The target is an aspartyl protease from Cyanophyceae.

Target sequence: MIEGYFGENGQLFFEIELVTNDGLNLAVDALFDSGFAGFMAINTQDLDGLEWLYSGEEMLRTAKGESKFQIYLGQVILDGKQYQIPVNVGKGINEILLGSEWLKLLRLVVDFPENILTLG

Starting minibinder: SVEELLREYGRSESPIEKSRLLALGARAADGDAGKLREVFRTFAERFPDDDRIYYHYFRALEQVVRPDEARALAEELRREFN

Folding the sequences together gives this model.
Amino acid sequence: MIEGYFGENGQLFFEIELVTNDGLNLAVDALFDSGFAGFMAINTQDLDGLEWLYSGEEMLRTAKGESKFQIYLGQVILDGKQYQIPVNVGKGINEILLGSEWLKLLRLVVDFPENILTLG
Amino acid sequence: SVEELLREYGRSESPIEKSRLLALGARAADGDAGKLREVFRTFAERFPDDDRIYYHYFRALEQVVRPDEARALAEELRREFN
């Protein structure tokens, strides 16, 4: 399991690695968003340098309504394990998002009183 | 070159691009712990308050030395620049 940290406004942040198509591991902070019904979402501008392969488009409901996302085949390392996942890419995404699809594979523990935040 | 990576690092506003530039710097060290220290010290001297630098150094060292040694070396670099 990995330990996360709480943001100033109660956000759930985790440090993860993105793996570029040419094998670079990029350490990034990701925001866990249970309102996002996918694995990961990133801004269109973040695709430069990742070289992930385009896989299609998808319409998803978000807290702000329906949004169209391009889908890329992404590679993520979380808790020392590498996952190949669909990554939603769109405009107006200001954080790297982790969505609820992760909860089918991993256990999320959020305990503000005890200052515990884990995924894994 | 490391100098070119450092210049691009200073101009970037993108966390992912900054992480990519650090990863490229680590690749240039070619698996040598001494070269890793030289590269990351150059970044830390220019951007001492940027925690990405020390974290990427730690992660790169984990590929070359034991995890407890990697953590100690990364914290040593952080202390050098506060």

Every structure and outcome below is a computer prediction, and no binding has been measured.

## Trial 1: R20M/R59H

What happens when two binder arginines give way in R20M/R59H?

Result: The variant underperforms the start in silico. Binder R20, on helix 2, lies against target L26 and G49, while R59, on helix 4, forms a salt bridge with target E17. The variant has no reliable placement, and neither replacement can be blamed alone.

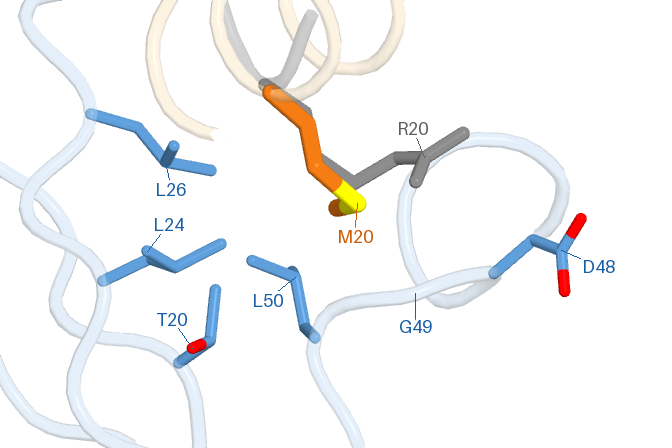
R20M near target L26 and G49, with the old side chain gray, the new one orange and target residues blue. Each close-up shows one of several predicted models, with close polar atoms joined by dashes; only those that persist from model to model count as bonds in the text.

## Trial 2: R20D

Does reversing a charge with R20D help?

Result: It is predicted to diminish binding sharply. Short, charged aspartate probably cannot cover target L26 as arginine's long stem does, though the new binding position is uncertain.

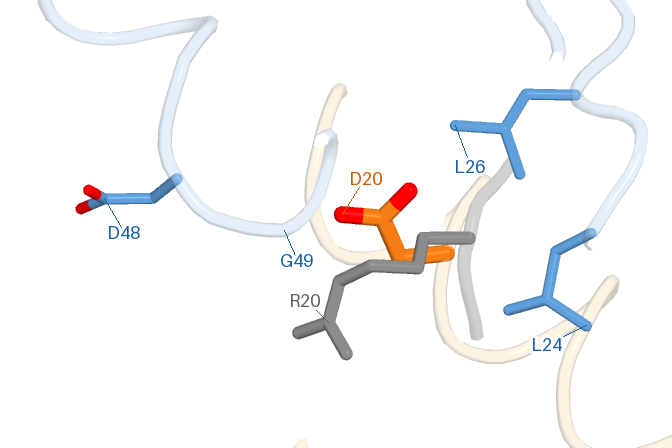
R20D, laid onto the earlier design's pose, near target L26, D48 and G49.

## Trial 3: R20E/Y55V

How does a longer acid fare alongside a helix 4 replacement, in R20E/Y55V?

Result: The modelled interaction is about as strong as before. Binder E20 keeps contact with target L26 but loses G49, suggesting that reach matters more here than charge. Binder V55 only grazes target E15 and A27, where tyrosine rested.

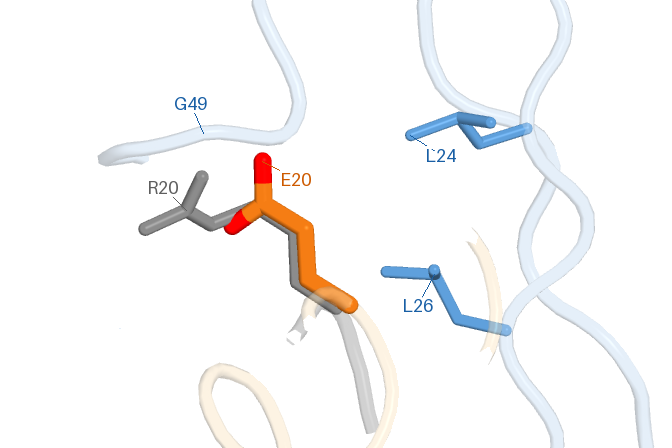
R20E beside target L24, L26 and G49.

## Trial 4: E13D/R20Y

What about E13D/R20Y, which shortens a loop residue and adds a ring to helix 2?

Result: The pair is inferior by the score. Binder E13 has no stable target contact to lose, so tyrosine may fit poorly beside target L26. The complex is too uncertain to confirm this.

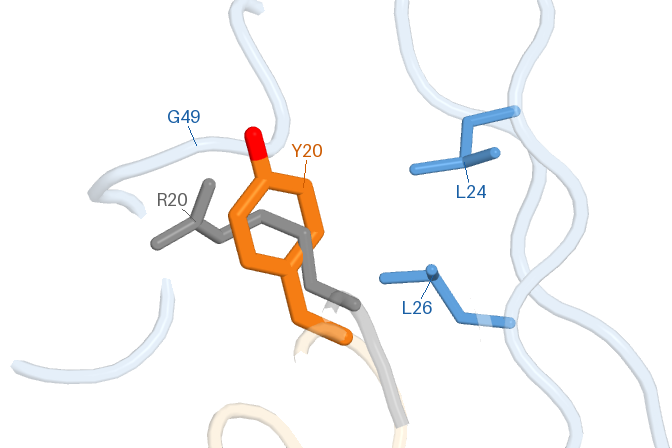
R20Y near target L24, L26 and G49.

## Trial 5: R27K

Can lysine stand in for arginine on helix 2, in R27K?

Result: Predicted binding hardly changes, and the start remains the running best. Binder R27 pairs with target D22 and leans on target L24. Lysine loses the salt bridge and merely brushes the leucine, so these contacts seem dispensable here.

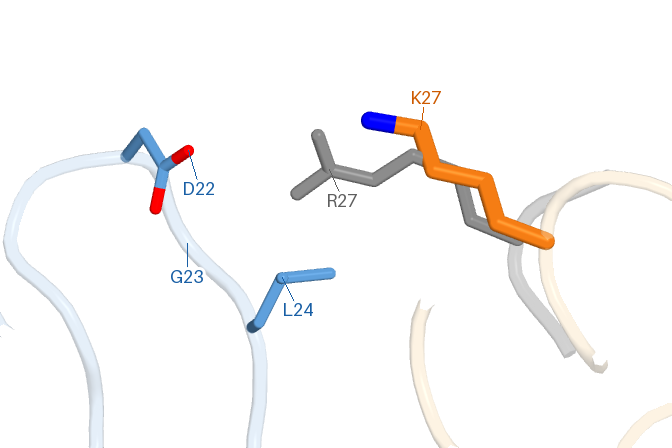
R27K beside target D22 and L24.

## Trial 6: S19Y

What does a larger side chain do on helix 2, in S19Y?

Result: The design is less likely to bind, by the model. Binder S19 nestles against target L26 and hydrogen-bonds to the backbone of A27. Tyrosine probably crowds this close approach, although its contacts cannot be reliably assigned.

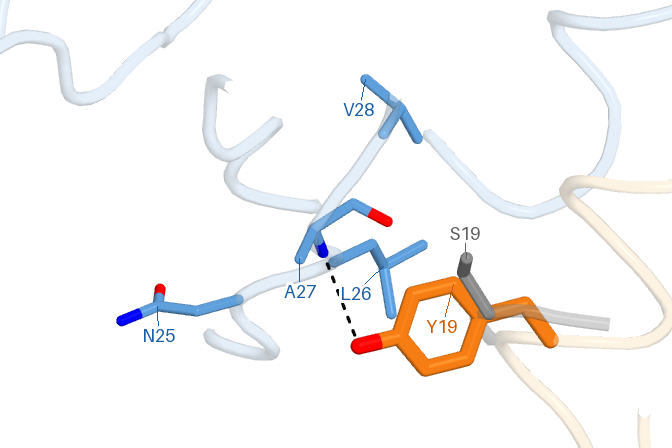
S19Y near target L26 and A27.

## Trial 7: H56Q

How does H56Q, trading a ring for an amide on helix 4, affect the design?

Result: It is predicted to boost binding and becomes the running best. Binder H56 touches target L26 and A27 and hydrogen-bonds to the A27 backbone. Glutamine gives up L26 but bonds to the backbones of both N25 and A27. Its flexible amide may suit this exposed strand better.

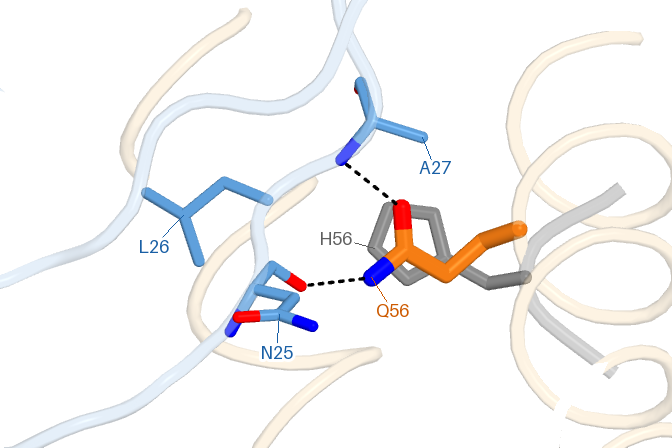
H56Q alongside target N25, L26 and A27.

## Trial 8: Q56A

What if Q56A trims that glutamine to a methyl group?

Result: The two designs perform about equally in silico, and Q56 stays. Alanine scarcely reaches target A27, but hydrogen bonds appear from binder S14 to target D46 and from binder Y55 to the target E15 backbone. These may compensate, or glutamine's advantage may come partly from removing histidine.

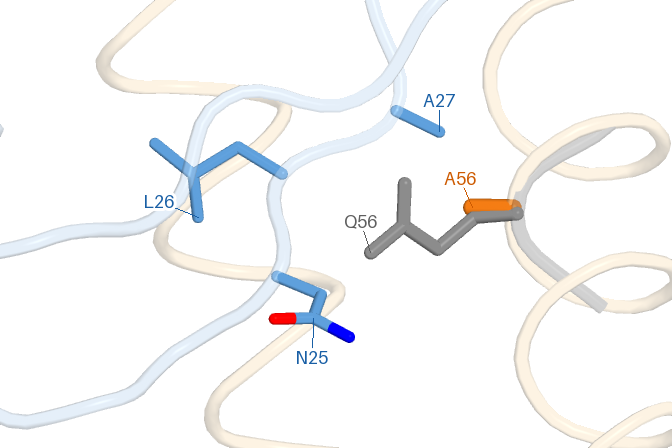
Q56A alongside target N25, L26 and A27.

## Trial 9: A23N

Does a polar side chain suit helix 2, in A23N?

Result: The modelled interaction gets much weaker. Binder A23 sits against target L24, a greasy contact that the larger, polar asparagine plausibly disrupts. No dependable bound arrangement emerges.

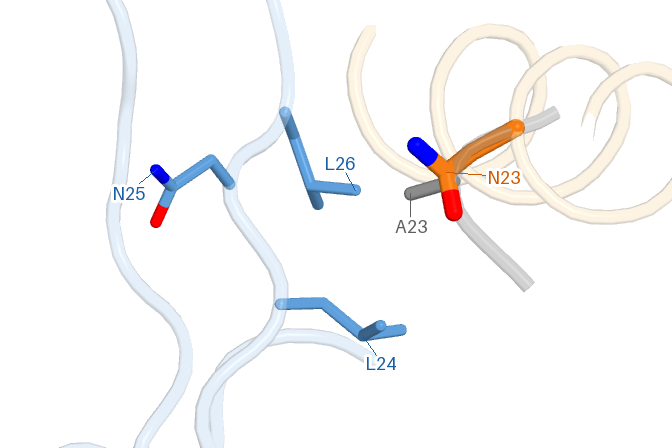
A23N near target L24, N25 and L26.

## Trial 10: I16V/Y55R

What follows from changing helices 2 and 4 together with I16V/Y55R?

Result: The pair is superior by the score, and both replacements join the running best. Binder V16 keeps isoleucine's contacts with target L18 and D46 while exchanging I96 for L50. Binder R55 lies against target E15, as tyrosine did, and adds salt bridges to E15 and D29, while binder Q56 packs less against target A27. Matching the acids is a plausible explanation, but neither replacement is tested alone.

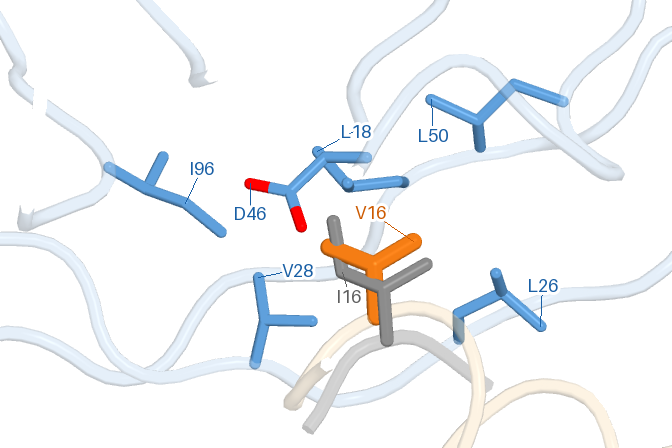
I16V among target L18, D46, L50 and I96.

## Trial 11: R59L

How does R59L, swapping charge for a hydrophobic side chain, play out?

Result: It outperforms the running best in silico by a wide margin and is carried forward. Binder R59, by now paired with target E15, gives up its salt bridge, and leucine settles against target E17 and A27. Covering alanine and glutamate's carbon stem may be worth more than an ion pair competing with water.

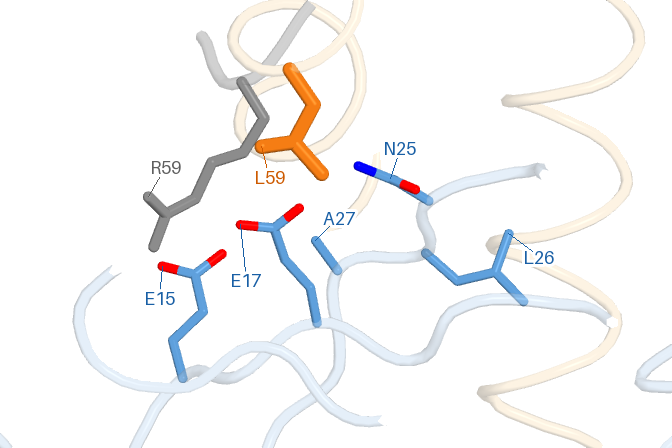
R59L beside target E15, E17 and A27.

## Trial 12: V16L/A23G

What if V16L/A23G enlarges one helix 2 side chain and removes another?

Result: The pair is predicted to diminish binding. Binder L16 adds target L26 to valine's contacts, but G23 hardly meets target L24. Binder S14 loses a hydrogen bond to target D46, and S19 its packing on target L26. Glycine may loosen the helix or leucine may shift it, and the effects cannot be separated.

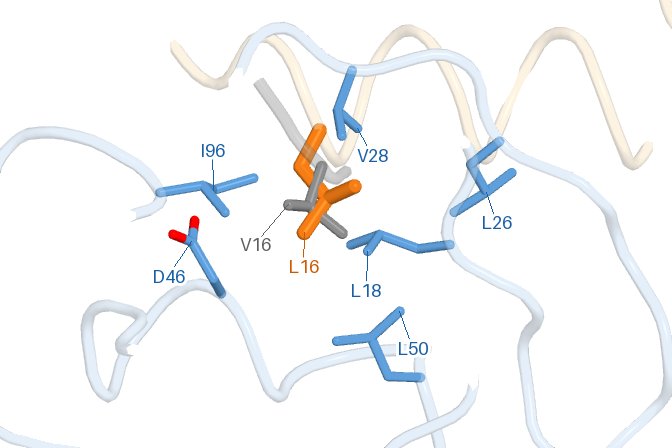
V16L among target L18, L26, D46 and L50.

## Trial 13: A23Y

Would an aromatic ring, through A23Y, suit target L24?

Result: By the model, this variant is far less likely to bind. Tyrosine still touches that leucine, but binder V16, R20 and L24 lose their packing on target L18, L26 and L24, respectively. Binder P15 gains target I96 and R20 gains target D22, while binder D51 nears the like-charged target E15. The bulk appears to displace the interface.

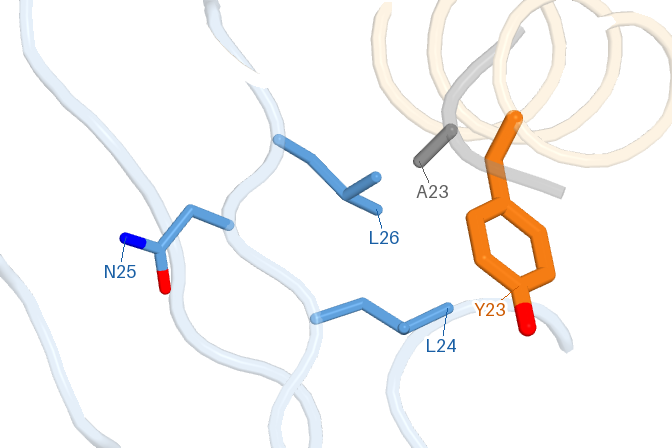
A23Y near target L24, N25 and L26.

## Trial 14: S14H/Q56Y

How do rings in the loop and helix 4 behave, in S14H/Q56Y?

Result: The design is far inferior by the score. Binder H14 hydrogen-bonds to target Q45 instead of D46, and Y56 keeps the backbone bond to target A27 but not N25. Binder S19 comes off target L26, and L59 off target E17 and A27, suggesting that one or both rings pry the surfaces apart.

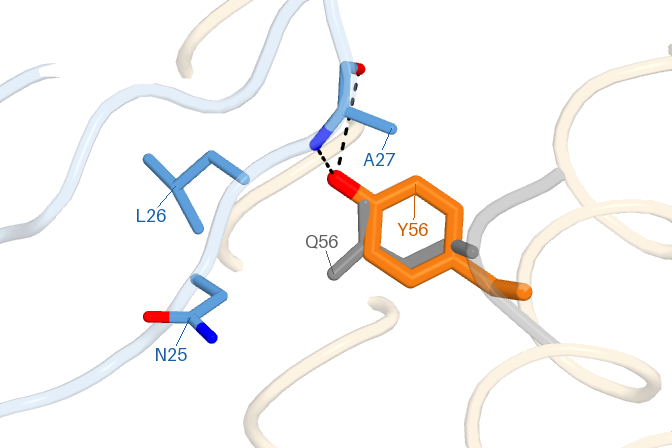
Q56Y alongside target N25, L26 and A27.

## Trial 15: L24P

What does proline do within helix 2, in L24P?

Result: It underperforms heavily in silico. Binder L24 rests on the target's own L24, whereas proline makes no lasting contact. Binder R20 moves onto target D22 and L24 as R27 loses contacts there, and V16 leaves target L18. Proline lacks a backbone amide hydrogen and probably distorts the helix.

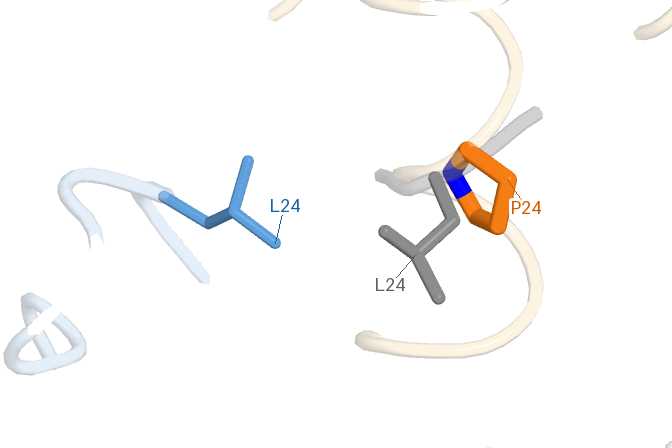
Binder L24P opposite target L24.

## Trial 16: E17R/L59K

Does adding positive charge with E17R/L59K suit this acidic target?

Result: The modelled interaction becomes far weaker. Binder R17, on helix 2, forms a salt bridge with target D48, which glutamate only skimmed. Binder K59 keeps target E17 but loses A27, and R20 takes over target D22 from R27. Losing leucine's hydrophobic cover is a likely cause, though R17 may contribute.

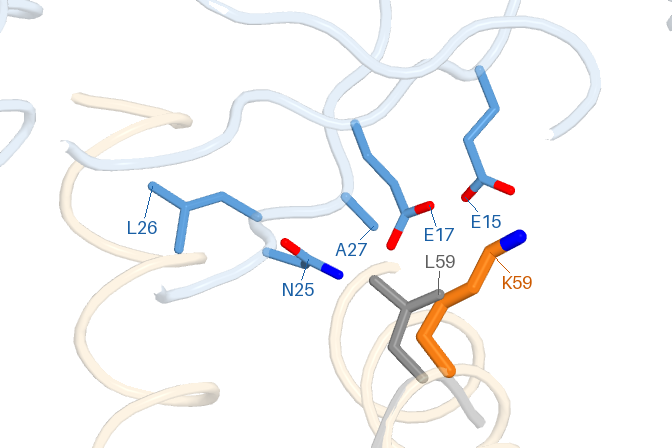
L59K beside target E15, E17 and A27.

## What this target wants

The best design overall carries I16V/Y55R/H56Q/R59L and is far superior to the start by the score, with a confidently predicted interface.

Final sequence: SVEELLREYGRSESPVEKSRLLALGARAADGDAGKLREVFRTFAERFPDDDRIYRQYFLALEQVVRPDEARALAEELRREFN

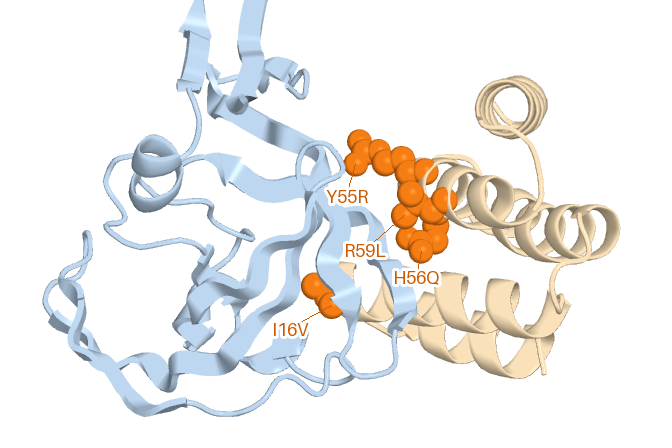
The final complex, with the target pale blue, the binder pale orange and side chains that differ from the start as orange spheres.

On binder helix 4, the predictions favor hydrophobic leucine at 59, over target E17 and A27, and glutamine at 56, along the target's strand backbone, although alanine does about as well there. Arginine at 55, facing target E15 and D29, is favored together with valine at 16 on helix 2, against target L18 and L50.

Elsewhere on helix 2, they favor small residues at 19 and 23, leucine at 24 and a long, polar side chain at 20, all covering target L24 and L26. Position 27 accepts arginine or lysine. The predictions argue against bulk at 19 or 23, aspartate at 20, proline within the helix and positive charge at 59. Close packing seems to count for more on this target than simply adding salt bridges.